Q: The target is a single-stranded DNA-binding protein from leotiomyceta: MTLVGRLGADPELTDTGKGQVIKYVVGTSYGPKENRQTSWFRVASFAPEGSPQRDLVMGLTKGTLVYLEGDATMRTYEDSDGKKQSSLSLVQTKVEVLKRPQPKEEEIAPEAANA

The starting binder is a nanobody, numbered sequentially along its chain: EVQLVESGGGLVQTGGSLRLSCTASGSISSFLLMGWYRQVPGTQYELVAGILRSGTTNYEDSVKGRFTISRDNAKNTLYLQMNSLKPEDTGMYYCAGLSFDDDDLSWGQGTQVTVSS

Modelled complex:
């Protein structure tokens, strides 16, 4: 499965006791204005510590636009209303940065406004 | 904003071929990504084929070996050569691209491909 979309939040590193996994979400917005569809995908990366791939994934930030390839898995769960739901989860096989958002210092209020 | 206009869709029999074209209002050499998406009514959009600025291509598994994406920078045109067409290839095909100056993908209006059995 191949996606083009933006990160919904900074990636989170999780230690599973058998290894580490980096989890993030990617939102897609596909189609012309009149028929645009938005979908969210949960993504897991198992890139080993110290690898360049690990550094690339941990360097992703909220709003980064990526080209993502992953292996898809459907998960079934119950939502807060007790209804059975299905969600698509991806195991990352490839990620490339297409466009980064503005620098984080702009997200933390400019120093000019405080000076 | 870059405008994209698709052409080349139509009705074709199973096993036939079509070549889709997508002409951009601006230079396609500056696009970070271009691609062809398709939608069968009532389903989600699917990235059929993509080409990155580097020239690296990617294809959806069901079209590998049958479809070829290419671009001609001199003509500002993206192509999709579609061979050995099957009824499941029926859908509306959209050209999409991410220009360096844009924050989001630009989309064309779509061209219909119908494959009869």
């Amino acid at each position: 499965m191949t996606l083009v979309g933006r990160l919904g939040a900074d990636p989170e590193l999780t230690d599973t006791g058998k290894g580490q996994v980096i989890k993030y979400v990617v939102g897609t917005s596909y189609g012309p204005k009149e028929n645009r569809q938005t979908s969210w995908f949960r993504v897991a990366s198992f890139a080993p510590e110290g690898s360049p791939q690990r550094d690339l994934v941990m360097g992703l930030t909220k709003g980064t636009l990526v080209y993502l390839e992953g292996d898809a898995t459907m998960r079934t769960y119950e939502d807060s209303d007790g209804k059975k739901q299905s969600s698509l989860s991806l195991v990352q096989t490839k990620v490339e940065v297409l466009k980064r958002p503005q620098p984080k210092e702009e997200e933390i209020a400019p120093e000019a406004a405080n000076a | 904003e870059v405008q994209l206009v698709e052409s080349g869709g139509g009705l074709v029999q199973t096993g036939g071929s079509l070549r889709l074209s997508c002409t951009a209002s601006g230079s396609i050499s500056s696009f970070l990504l271009m691609g062809w998406y398709r939608q069968v009514p009532g389903t989600q959009y699917e990235l059929v084929a993509g080409i990155l600025r580097s020239g690296t291509t990617n294809y959806e598994d069901s079209v590998k070996g049958r479809f070829t994406i290419s671009r001609d920078n001199a003509k500002n045109t993206l192509y999709l050569q579609m061979n050995s067409l099957k009824p499941e290839d029926t859908g509306m095909y959209y050209c999409a691209g991410l220009s360096f100056d844009d924050d989001d993908l630009s989309w064309g209006q779509g061209t219909q491909v119908t494959v009869s059995s």

A: Every structure and binding outcome here is a computed prediction, with no measurement behind it.

Q: Do the binder mutations L33A, F100Y and D104G add up to a gain in affinity?

A: No, they reduce predicted affinity, so the starting design remains the incumbent. In it, L33 in CDR1 rests on target V4 and Y67. In CDR3, F100 makes a backbone hydrogen bond to target K99, and D104 forms a salt bridge with target R6. The mutant cannot be placed reliably. Lost packing and lost charge are both plausible causes, but their effects cannot be separated here.

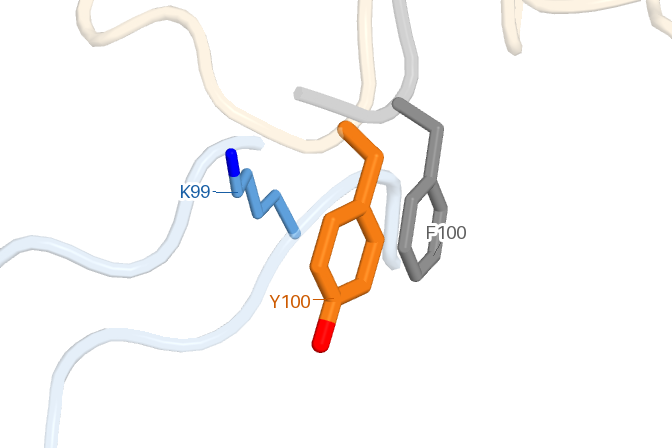
F100Y near target K99, overlaid on the earlier pose, with the old side chain gray, the new one orange and the target blue. Dashes in these pictures mark polar contacts in a single prediction; a bond that most other predictions lack is treated as absent in the text.

Q: Assume N58R is introduced. Is binding to the target predicted to drop?

A: Yes, it is predicted to drop. Binder N58, in CDR2, hydrogen-bonds to target T2 and Y67 and lies against the Y67 ring. The longer arginine may be unable to reproduce those close polar contacts, though the mutant's pose is too uncertain to tell.

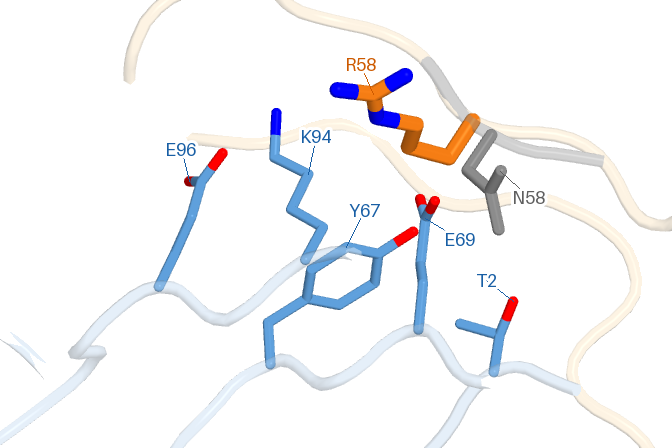
N58R with target T2, Y67, E69, K94 and E96.

Q: Might L32E, F100W and D104G together make this a weaker binder?

A: Yes, a weaker one, by prediction. Binder L32 in CDR1 only grazes target L98, while F100 and D104 engage target K99 and R6. No dependable pose emerges. D104G again removes the charge facing R6, which makes it a suspect, but the new glutamate or the bulky tryptophan could also contribute.

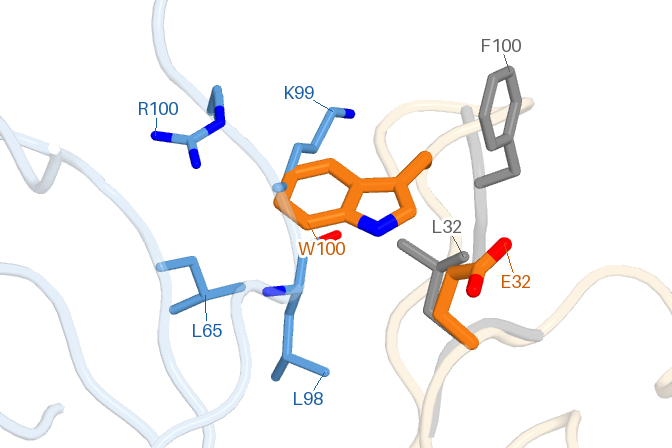
F100W and L32E overlaid on the earlier pose, with target L65, L98, K99 and R100.

Q: Does the binder bind the target better with L33H?

A: Yes, predicted binding is better, and this mutant becomes the incumbent. Histidine keeps the contact with target V4 and trades target Y67 for target L98. Elsewhere, framework L47 gains packing on target L3, and binder N58 loses its hydrogen bond to target T2. A flat ring may fit these largely nonpolar strand residues better than a branched leucine does.

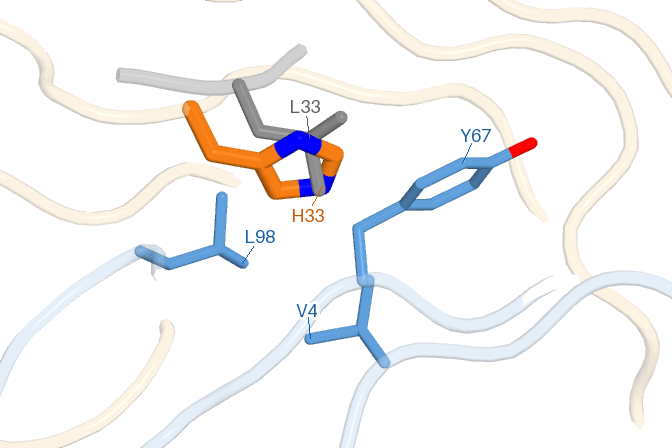
L33H with target V4, Y67 and L98.

Q: With H33 in place, does N58R weaken binding?

A: No, modelled binding looks about the same, and the incumbent keeps N58. Arginine preserves the packing on target Y67 and adds salt bridges to target E69 and E96, but it also approaches the positive target K94, which may offset the gain. The same mutation is unfavorable in the starting design, perhaps because N58 there still has a bond to target T2 to lose.

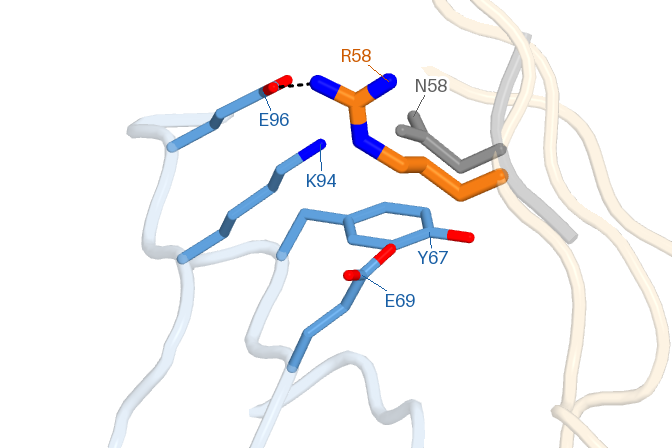
N58R with target Y67, E69, K94 and E96.

Q: Is Y59P a gain-of-affinity substitution?

A: Yes, predicted affinity improves, and the incumbent now carries L33H and Y59P. In CDR2, Y59 only brushes target T2, and proline has no lasting target contact. Binder H33, however, gains packing on target Y67. Proline restricts the backbone, so the benefit may be indirect, through the way neighboring residues are presented.

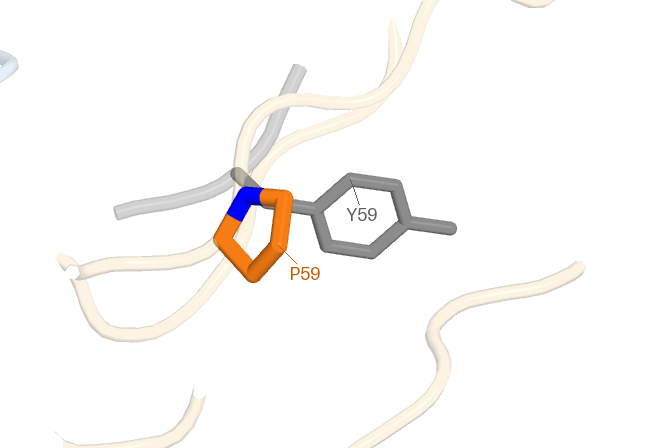
Y59P, with no target residue near enough to draw.

Q: Suppose H33N is introduced. Is binding predicted to drop?

A: Yes, it is predicted to drop sharply. Binder H33 now lies against target V4, Y67 and L98, and with asparagine the complex has no reliable arrangement. Asparagine can mimic some of histidine's hydrogen bonding but offers less surface, which suggests that packing is what matters here.

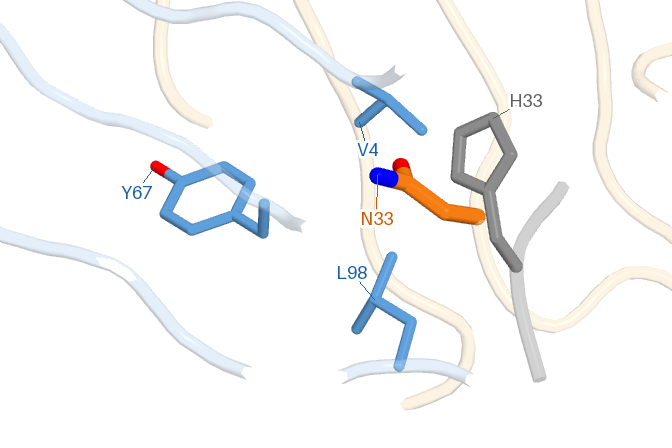
H33N with target V4, Y67 and L98.

Q: Would the L32I change make this a weaker binder?

A: Yes, it is predicted to be much weaker. Binder L32 sits against target L98 in the incumbent, and isoleucine does too. Elsewhere, binder Q39 loses its hydrogen bond to target N35, binder L52 leaves target Y67, and binder L98 leaves target L98, while binder E60 gains a hydrogen bond to target T2. Branching closer to the backbone may shift CDR1 and unsettle the wider interface, but the local contact does not explain the loss.

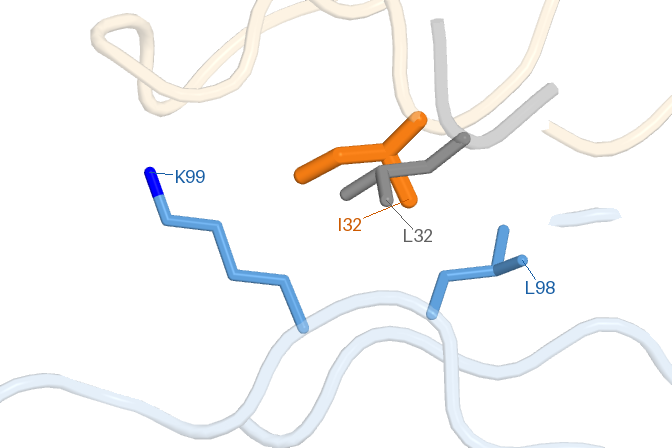
L32I with target L98 and K99.

Q: Does the binder hold the target better with D104H?

A: No, far worse in the prediction. Binder D104 pairs with the positive target R6, and a mostly neutral histidine cannot replace that salt bridge. The mutant has no trustworthy pose, but this single mutation points to a need for the aspartate.

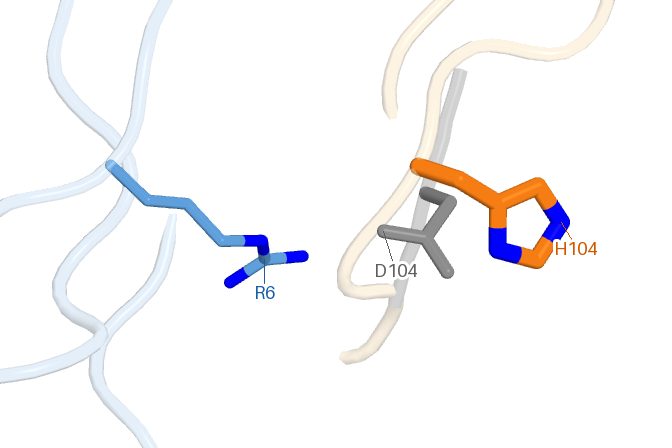
D104H overlaid on the earlier pose, beside target R6.

Q: Does G50L weaken binding?

A: Yes, it weakens computed binding. G50 in CDR2 scarcely reaches target Y67, whereas leucine packs against target V4 and Y67. Binder L32 also gains contact with target K99, and D104 a salt bridge to target R36. However, binder H33 loses target Y67, and framework Q39 and Y45 each lose a hydrogen bond to target N35. The added bulk seems to displace contacts worth more than those it creates.

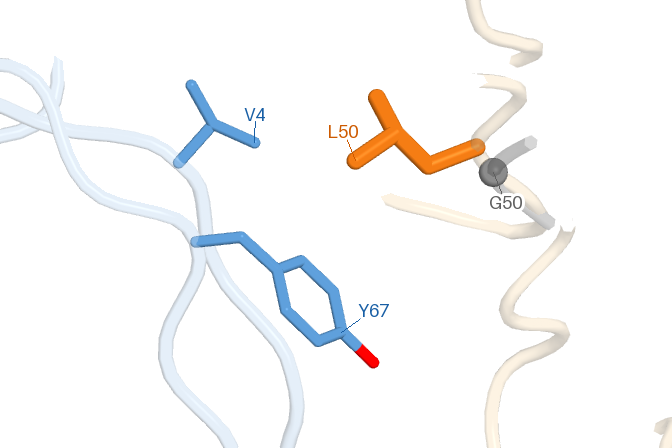
G50L with target V4 and Y67.

Q: Is the combination of L32D, G50F and L98I a gain in affinity?

A: No, it greatly reduces predicted affinity. Binder L32 contacts target L98, binder G50 lies near target Y67, and the binder's own L98, in CDR3, rests on target L65 and L98. The mutant's placement is unresolved. A charge against a nonpolar patch, a large ring in little space and altered branching could each be responsible.

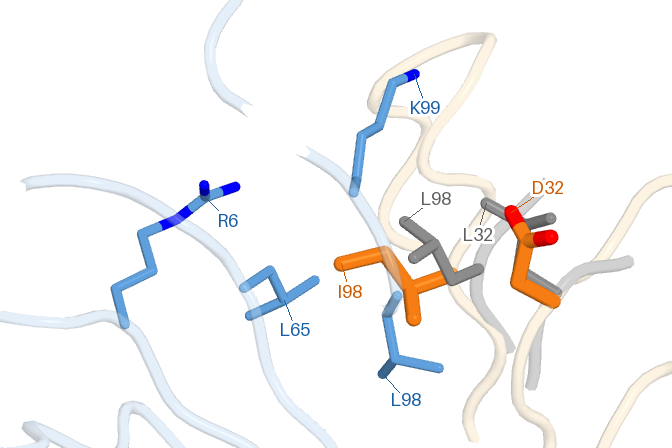
L98I and L32D overlaid on the earlier pose, with target R6, L65, L98 and K99.

Q: Assume N58G, S99N and D102A are introduced. Is binding predicted to drop?

A: No, it is predicted to stay roughly level, so the incumbent stands. Glycine gives up N58's packing on target Y67 and its current hydrogen bond to target E69. In CDR3, S99N loses only a marginal contact with target K99, and A102 keeps the backbone hydrogen bond to K99, which needs no particular side chain. Binder H33 loses target Y67, but binder L47 gains it, and binder L52 and S54 reach target E96. These shifts may balance out.

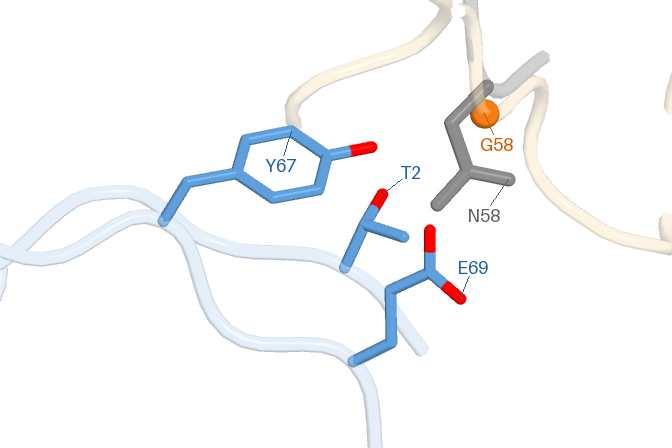
N58G with target T2, Y67 and E69.

Q: Might G50W make this a weaker binder of the target?

A: Yes, it is expected to be far weaker. Binder G50 sits just within reach of target Y67, and tryptophan there yields no convincing pose. Together with G50L, this suggests there is too little room for a large side chain.

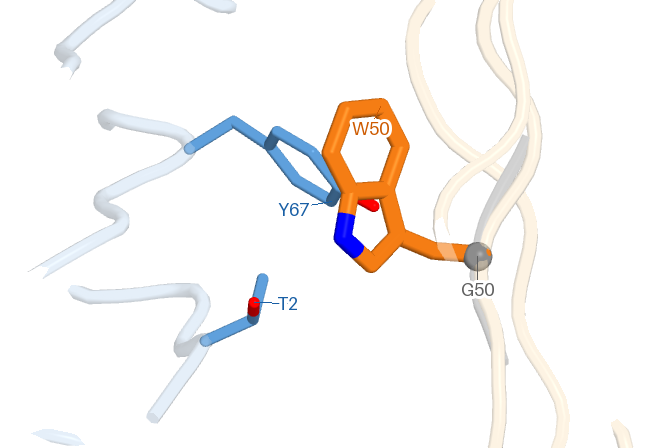
G50W overlaid on the earlier pose, with target T2 and Y67.

Q: Does the binder bind better with G50S, L52A and D102S?

A: No, predicted binding is much worse. S50 skims target Y67 as glycine does, and S102 retains the backbone bond to target K99. Shortening L52 in CDR2 removes its packing on target Y67, and binder H33 loses target V4. L52A is a plausible cause, although this mutant does not isolate it.

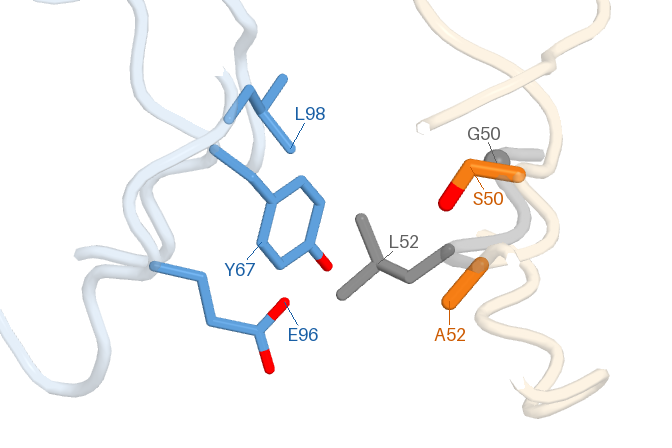
L52A and G50S with target Y67, E96 and L98.

Q: Does D104Y weaken binding?

A: Yes, modelled binding falls steeply, and the mutant cannot be positioned with confidence. Tyrosine can form hydrogen bonds, but it is bulky and lacks the negative charge that binder D104 offers target R6. As with histidine, the missing salt bridge is the likely explanation.

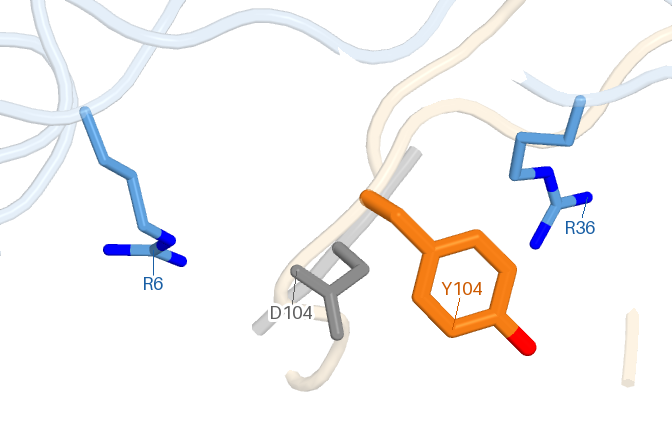
D104Y with target R6 and R36.

Q: Do L52F, N58G and D101N together give a gain in affinity?

A: Yes, predicted affinity improves, and this mutant becomes the incumbent. Where binder L52 meets only target Y67, phenylalanine spans target Y67, E96 and L98. G58 retains only faint contact with target Y67 and E69, and position 101 in CDR3 stays at the fringe of target K99. Binder P59 gains packing on target T2, and binder L105 on target V4 and Y30. The broader ring is an appealing explanation, but the three mutations arrive together, so none can take sole credit.

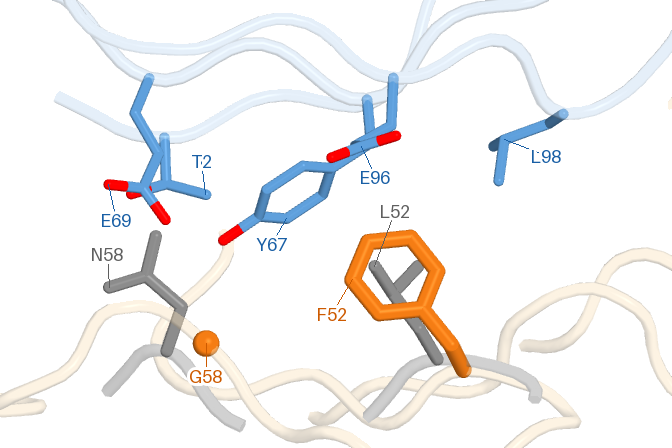
L52F and N58G with target T2, Y67, E69, E96 and L98.

Q: Which design is best overall?

A: The one carrying L33H, L52F, N58G, Y59P and D101N. It is predicted to bind far better than the start, with a confidently modelled interface. Its sequence is: EVQLVESGGGLVQTGGSLRLSCTASGSISSFLHMGWYRQVPGTQYELVAGIFRSGTTGPEDSVKGRFTISRDNAKNTLYLQMNSLKPEDTGMYYCAGLSFNDDDLSWGQGTQVTVSS

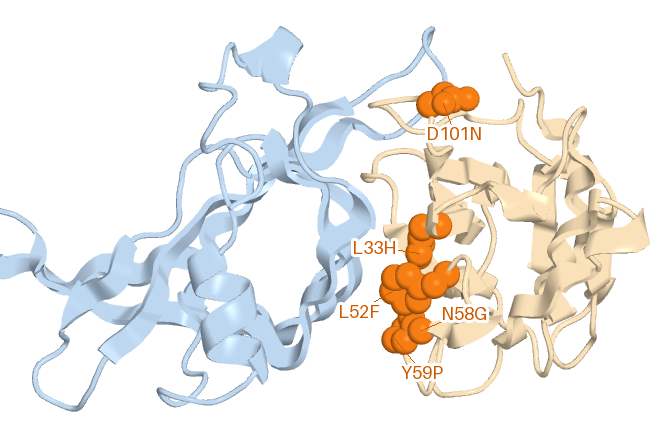
The final complex, with the target pale blue, the binder pale orange and side chains that differ from the start as orange spheres.

Q: What does this target want from a binder?

A: The predictions favor broad packing over the target's strands, with rings at binder positions 33 and 52 against target Y67 and L98. Binder leucines extend that surface: L47 on target T2 and L3, L98 on target L65 and L98, and L105 on target V4 and Y30.

They also favor acidic CDR3 residues facing the target's positive charges, especially D104 opposite target R6, with D103 pairing with target K99. Binder positions 100 and 102 hold K99 through backbone bonds. In the framework, Y37, Y45, Y94 and W107 cover the target's Y30 to P32 stretch, while Q39 and Q44 hydrogen-bond to target N35 and S39, although no mutant tests these residues.

Binder position 58 appears tolerant once H33 is present. The predictions disfavor bulk at binder position 50, asparagine at 33, isoleucine at 32, loss of the aspartate at 104 and, less certainly, a short side chain at 52.